Side-chain changes in a minibinder for a mycobacterial terminase

The starting design is a 66-residue, three-helix minibinder modelled against a terminase from Mycobacteriaceae. Its first helix lies across a largely hydrophobic surface, its second meets the target's C-terminal helix, and its third makes a mix of charged and nonpolar contacts.

Target sequence: MSKPSKQAVDPPRSLDPVAREVWDRQAARLWRDGRWHSIDHDLLCLFAETTALYLRLKADVDERGFLVTGRSDTVVRNPALTPLAQARADLLRIAKAIPLALPAVQADGFGAEVDRLLEELR

Starting design: VDEELIEQIRYLMELLSEFGPSFFSPEELKEAEELFLSRLRSMKGGPATVEHLLELEDILDAAFEQ

Modelled complex:
Amino acid sequence: MSKPSKQAVDPPRSLDPVAREVWDRQAARLWRDGRWHSIDHDLLCLFAETTALYLRLKADVDERGFLVTGRSDTVVRNPALTPLAQARADLLRIAKAIPLALPAVQADGFGAEVDRLLEELR
Amino acid sequence: VDEELIEQIRYLMELLSEFGPSFFSPEELKEAEELFLSRLRSMKGGPATVEHLLELEDILDAAFEQ
């Protein structure tokens, strides 16, 4: 069988450094797992771009908090919060469509416990 | 009481489960999941906050900052 090559793992478009690192890391893992040819490469590129956006928005919220001073000294929600929430949902949707996940995932441990704990926060 | 924040925490759980194996070794993933649960348990006694959400997101951020 042919060996992977560096040219086969280049992204379909130019990526900023953060997105390129996400692409390189995931491509290397997908090659090692023998999955490179079975996943959607354009969606992987979109995943990398969306991760870079997510990290930028997260960094803004980490730095400024969830309430910021707007025009005329009013206090408003950090405008990054809405696109950050959207980016979380987009990452999940894109990851499933690639698909990025390995098939053998435990059915009940982590997710079931998180759901149980979230009910206590209501 | 903030259903949006609870929904966002559930998204983080799904993100960790869905692509955690792509970023973490099995041992690292187990540690990340245990840390996630530990932090979620420590939120007991009050409603979910953005700060709680951000603390949980730090677990995923670590995967990107290797």

All structures and outcomes here are computed, and none has been confirmed by experiment. Each candidate changes the binder and is compared with the parent sequence, the best design up to that point.

What does E33K do in helix 2? Prediction: the change is beneficial. Glutamate rests against target F110, and lysine keeps that contact while adding a salt bridge to target D108. A positive charge probably suits this acidic neighbour better. E33K joins the parent sequence.

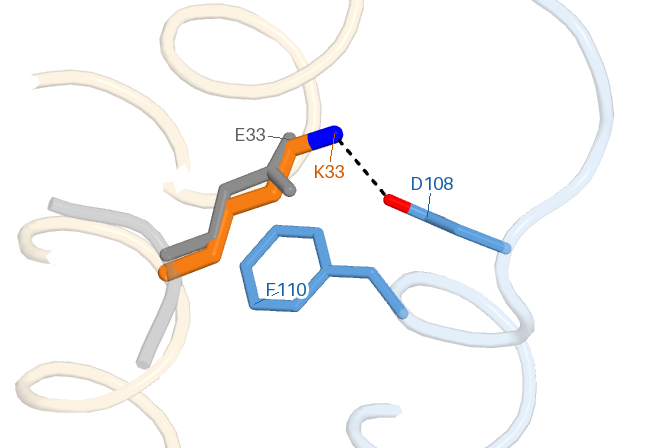
E33K beside target D108 and F110, with the old side chain in gray, the new one in orange and target residues in blue. Each close-up shows one of several predicted models, with close polar atoms joined by dashes; a bond that most other predictions lack is treated as absent in the text.

How does L15T fare in helix 1? Prediction: it binds far worse, and no reliable binding pose emerges. Leucine sits against target L91 and L92, a greasy patch that the shorter, more polar threonine probably cannot cover.

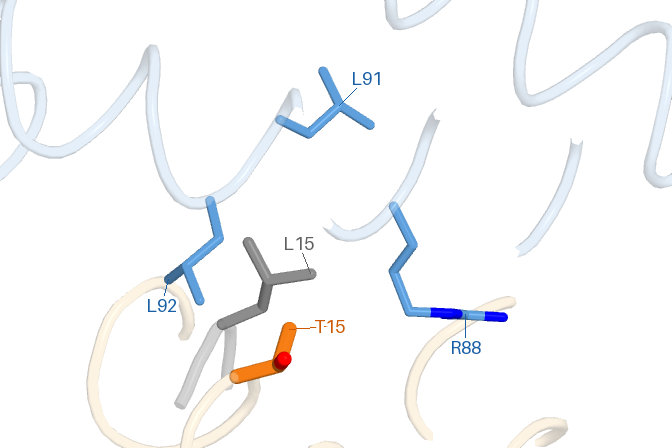
L15T with target R88, L91 and L92.

What about E57L in helix 3? Prediction: strongly deleterious. Glutamate hydrogen-bonds to target Y54, leans on target K58 and forms a salt bridge with target R88. Leucine only touches that arginine, suggesting that nonpolar contact cannot replace the polar links.

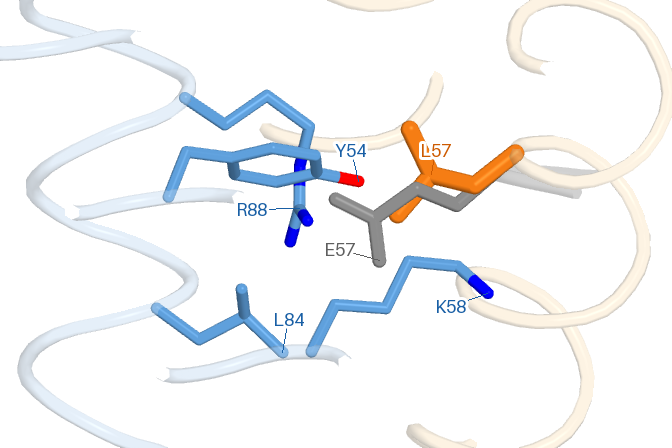
E57L among target Y54, K58, L84 and R88.

What comes of V50E/L60F? Prediction: the pair binds worse. Binder position 50 trades contact with target F66 for a salt bridge to target R77, while position 60 has no consistent contact before or after. Binder E57 also loses its packing against target Y54. Neither change can be blamed alone.

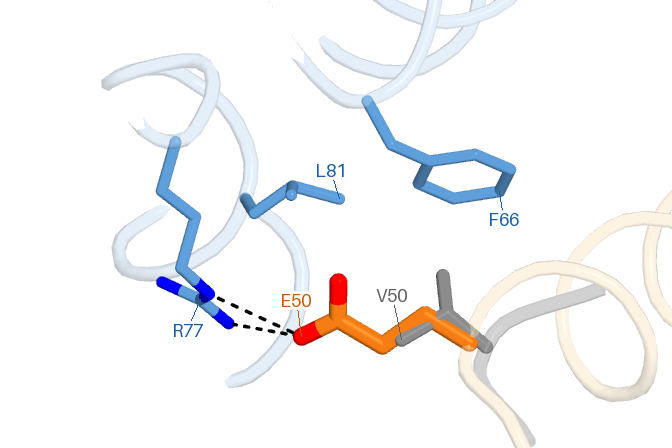
V50E near target F66, R77 and L81.

How does the design respond to E51I? Prediction: it binds far worse and cannot be placed with confidence. Glutamate lies against target F66. Isoleucine might seem a reasonable partner for an aromatic ring, so this contact does not explain the result.

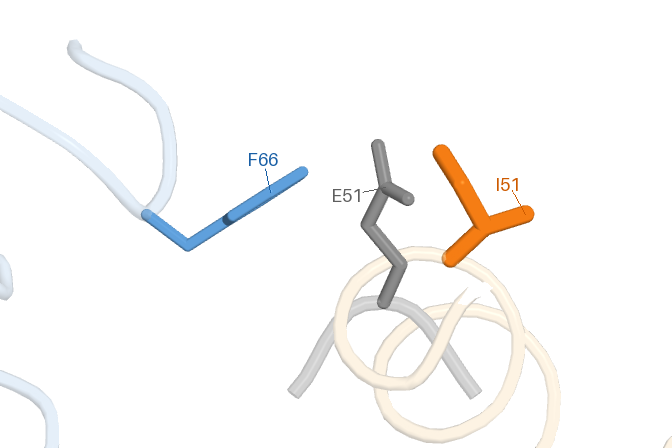
E51I laid onto the parent's pose, beside target F66.

What is the effect of A63D? Prediction: deleterious. Alanine takes part in a backbone hydrogen bond with target R25, whereas aspartate only grazes that residue. The opposite charges look compatible, but the larger side chain may disturb the backbone's position.

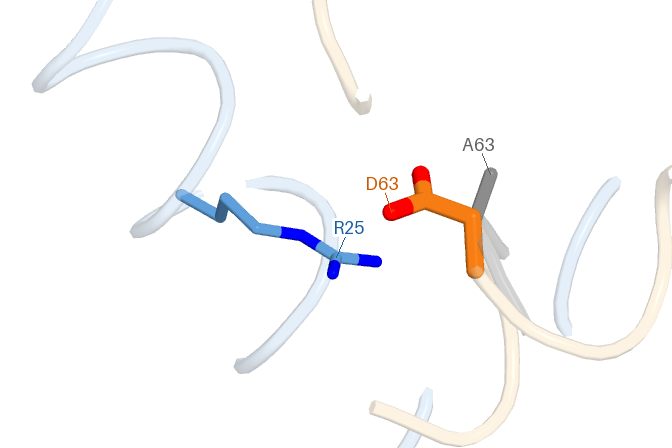
A63D next to target R25.

Does E14D make a difference? Prediction: the candidate binds worse. Both acids touch target L92, though binder I6 loses contact with target R122. Aspartate's shorter reach and lower preference for helices are possible causes.

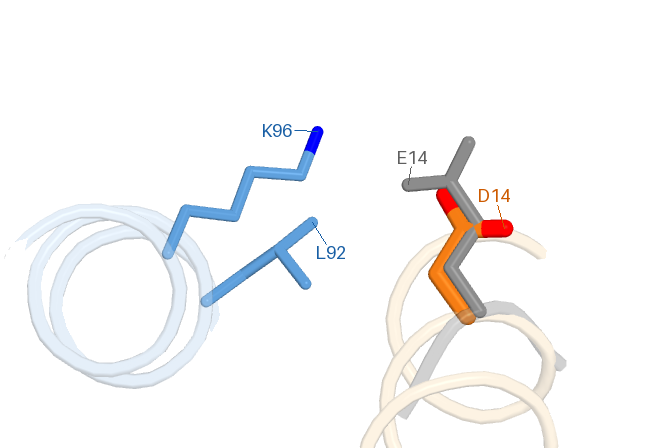
E14D with target L92 and K96.

What happens with S22E? Prediction: the change is strongly deleterious, leaving the pose uncertain. Serine lightly brushes target Q26, R29 and L100. A longer, charged side chain may fit poorly here, even with an arginine nearby.

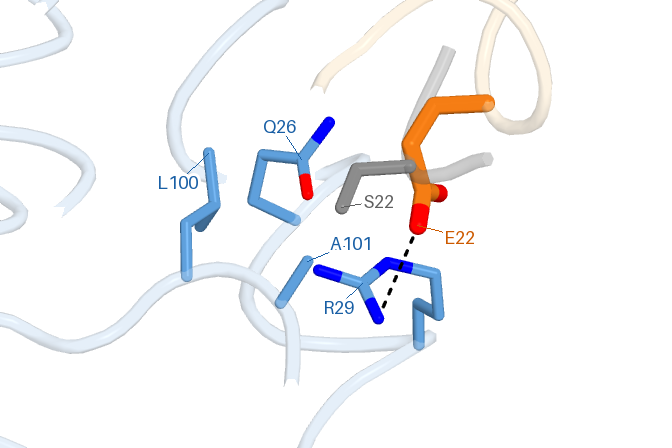
S22E among target Q26, R29, L100 and A101.

And L53D? Prediction: far worse binding, with no dependable pose. Leucine rests on target R88. Aspartate could in principle pair with that arginine, but the result suggests that nonpolar packing matters more at this spot.

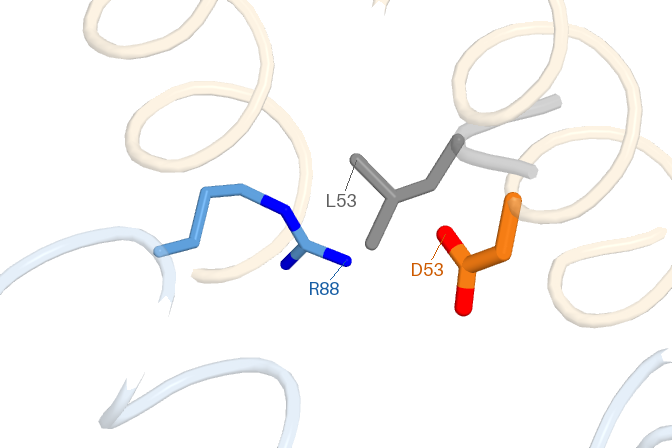
L53D laid onto the parent's pose, beside target R88.

How does E14A/F19Y compare? Prediction: together they are strongly deleterious. Alanine retains the contact with target L92. Tyrosine keeps phenylalanine's contacts with target A95 and L100 and also reaches L92. Elsewhere, binder E57 loses its hydrogen bond to target Y54, which may contribute, but the two changes cannot be separated.

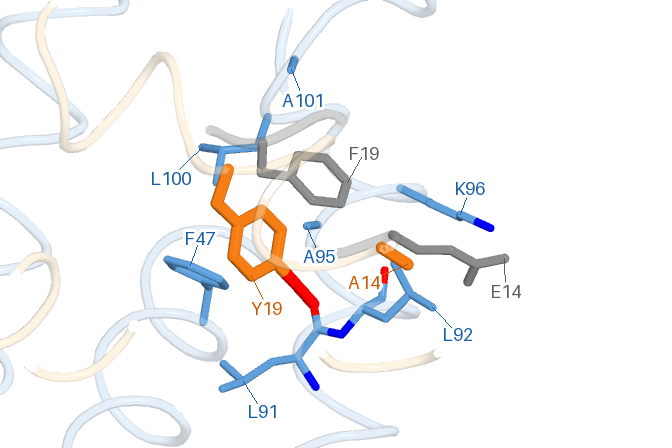
E14A/F19Y with target residues including L92, A95, K96 and L100.

What does L12V/L60F do? Prediction: the candidate binds far better. At binder position 12, leucine's packing against target R88 shrinks to a light touch, while position 60 goes from no consistent contact to skimming target Y54. Binder D61 now meets Y54 too and no longer sits close to the like-charged target D62.

The helices may settle into a better fit, though neither change is tested alone and the credit belongs to the pair. Both enter the parent sequence alongside E33K.

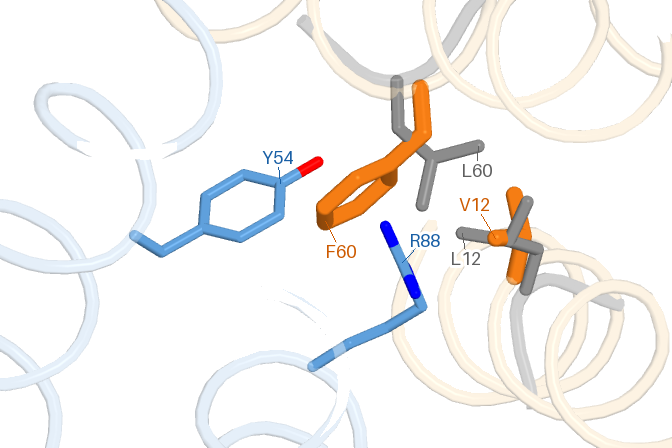
L12V/L60F with target Y54 and R88.

What follows from F19Y/S22I? Prediction: much worse binding. Tyrosine adds a hydrogen bond to the backbone of target K96 but loses phenylalanine's packing against target L92 and K96. Isoleucine contacts target R29, L100 and A101 but gives up serine's backbone hydrogen bond with target Q26. The combined bulk may be too much for this corner.

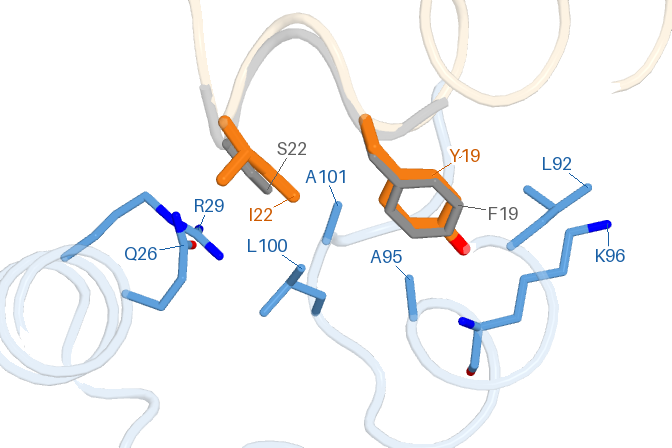
F19Y/S22I with target residues including Q26, R29, K96 and L100.

Does K33Q matter? Prediction: it is deleterious. Glutamine still lies against target F110, but the salt bridge to target D108 disappears. Lysine outranks both an acidic and a neutral residue here, which points to its charge as the useful feature.

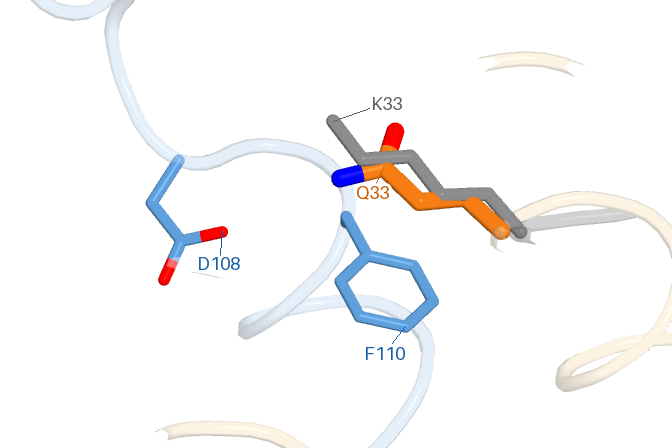
K33Q beside target D108 and F110.

How about L40Q/E51Y? Prediction: the pair is strongly deleterious, and its placement is unreliable. In the parent, leucine nestles against target V114, L117 and L118, while glutamate just reaches target F66. A polar amide in that hydrophobic patch is a plausible cost, but the earlier E51I result suggests that position 51 could also contribute.

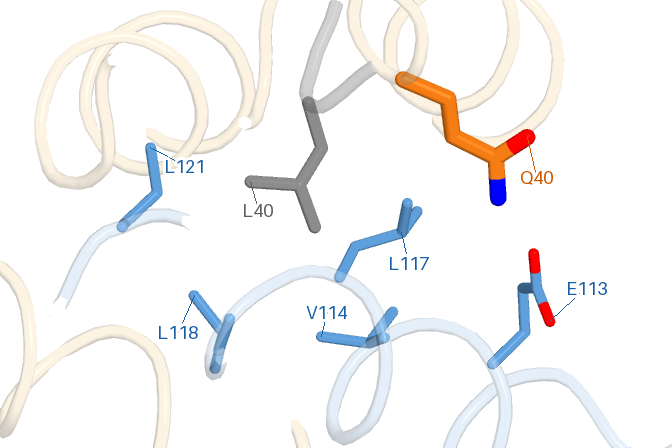
L40Q laid onto the parent's pose, with target E113, V114, L117, L118 and L121.

What does F64V do near the end of helix 3? Prediction: it binds far worse. Phenylalanine spans target T51 and L55, while valine reaches only L55. The broad ring is probably needed to cover this surface.

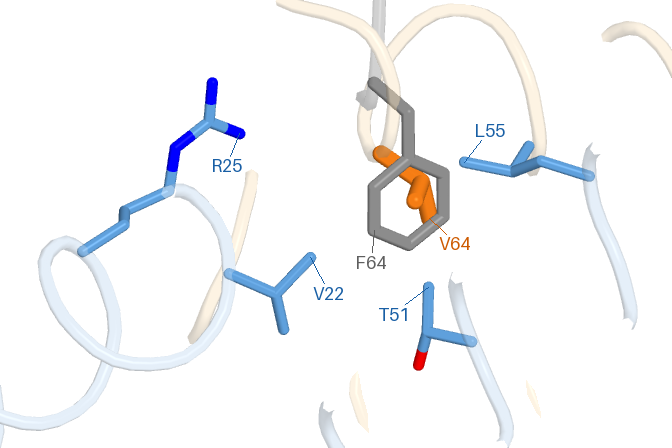
F64V with target V22, R25, T51 and L55.

What is the effect of R10G? Prediction: beneficial. Arginine forms a salt bridge with target D115 and lies against target L118, whereas glycine keeps only a faint contact with L118. Binder Q8 gains packing against target R88, but the contacts do not readily explain the benefit, and glycine usually destabilizes helices. R10G is carried forward.

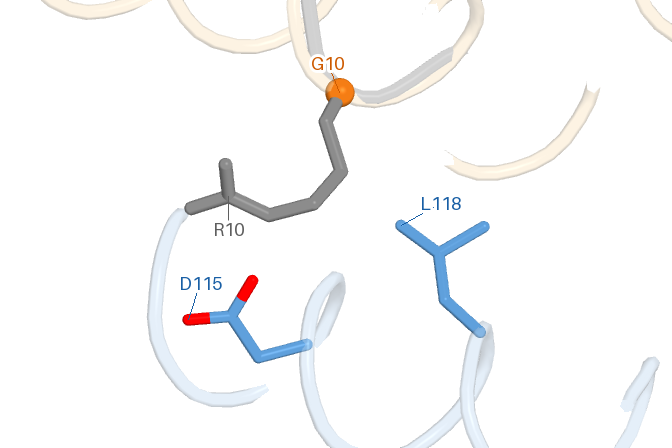
R10G beside target D115 and L118.

How does I6F/V50E fare? Prediction: about neutral. Phenylalanine keeps isoleucine's contacts with target L121 and R122 but loses target L118. Glutamate preserves the contact with target F66 and adds a salt bridge to target R77. Elsewhere, binder K44 pairs with target E120, while binder A48 lets go of target L121. Gains and losses may cancel, and the parent sequence stays.

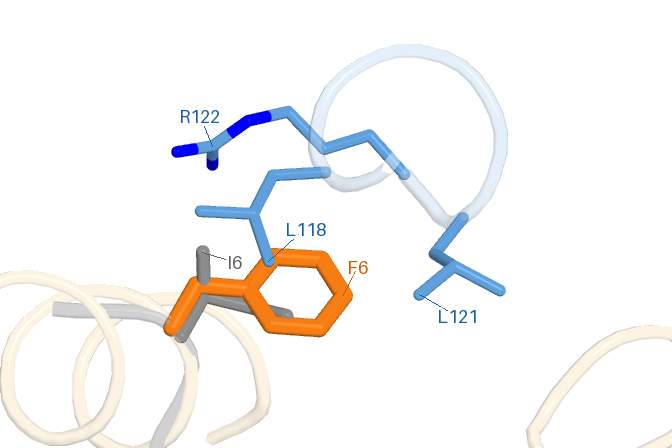
I6F with target L118, L121 and R122.

The highest-ranked design carries R10G/L12V/E33K/L60F. It has a confidently modelled interface and is predicted to bind far better than the start.

Final design: VDEELIEQIGYVMELLSEFGPSFFSPEELKEAKELFLSRLRSMKGGPATVEHLLELEDIFDAAFEQ

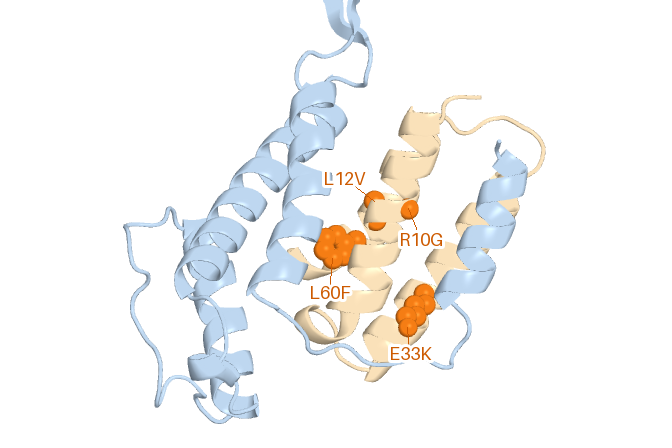
The final complex, with the target in pale blue, the binder in pale orange and the side chains changed by R10G/L12V/E33K/L60F as orange spheres.

For this target, the predictions favor sizeable hydrophobic side chains at several separate sites: binder L15 against target L91 and L92, binder L53 against target R88, and binder F64 across target T51 and L55. Binder F19 and L40 also cover hydrophobic patches and look worth keeping, though that evidence comes only from paired changes.

They favor charge where it has a well-placed partner, with binder K33 beside target D108 and binder E57 linking target Y54 and R88. Not every salt bridge earns its place, since glycine outranks arginine at binder position 10. Binder V12 and F60 are favored as a pair despite their modest direct contact.

The predictions argue against shrinking the hydrophobic anchors or making them polar, and against placing acids at binder positions 22, 53 or 63 simply because a target arginine is close. They favor keeping the binder's small S22 and A63, along with its glutamates at 14 and 51.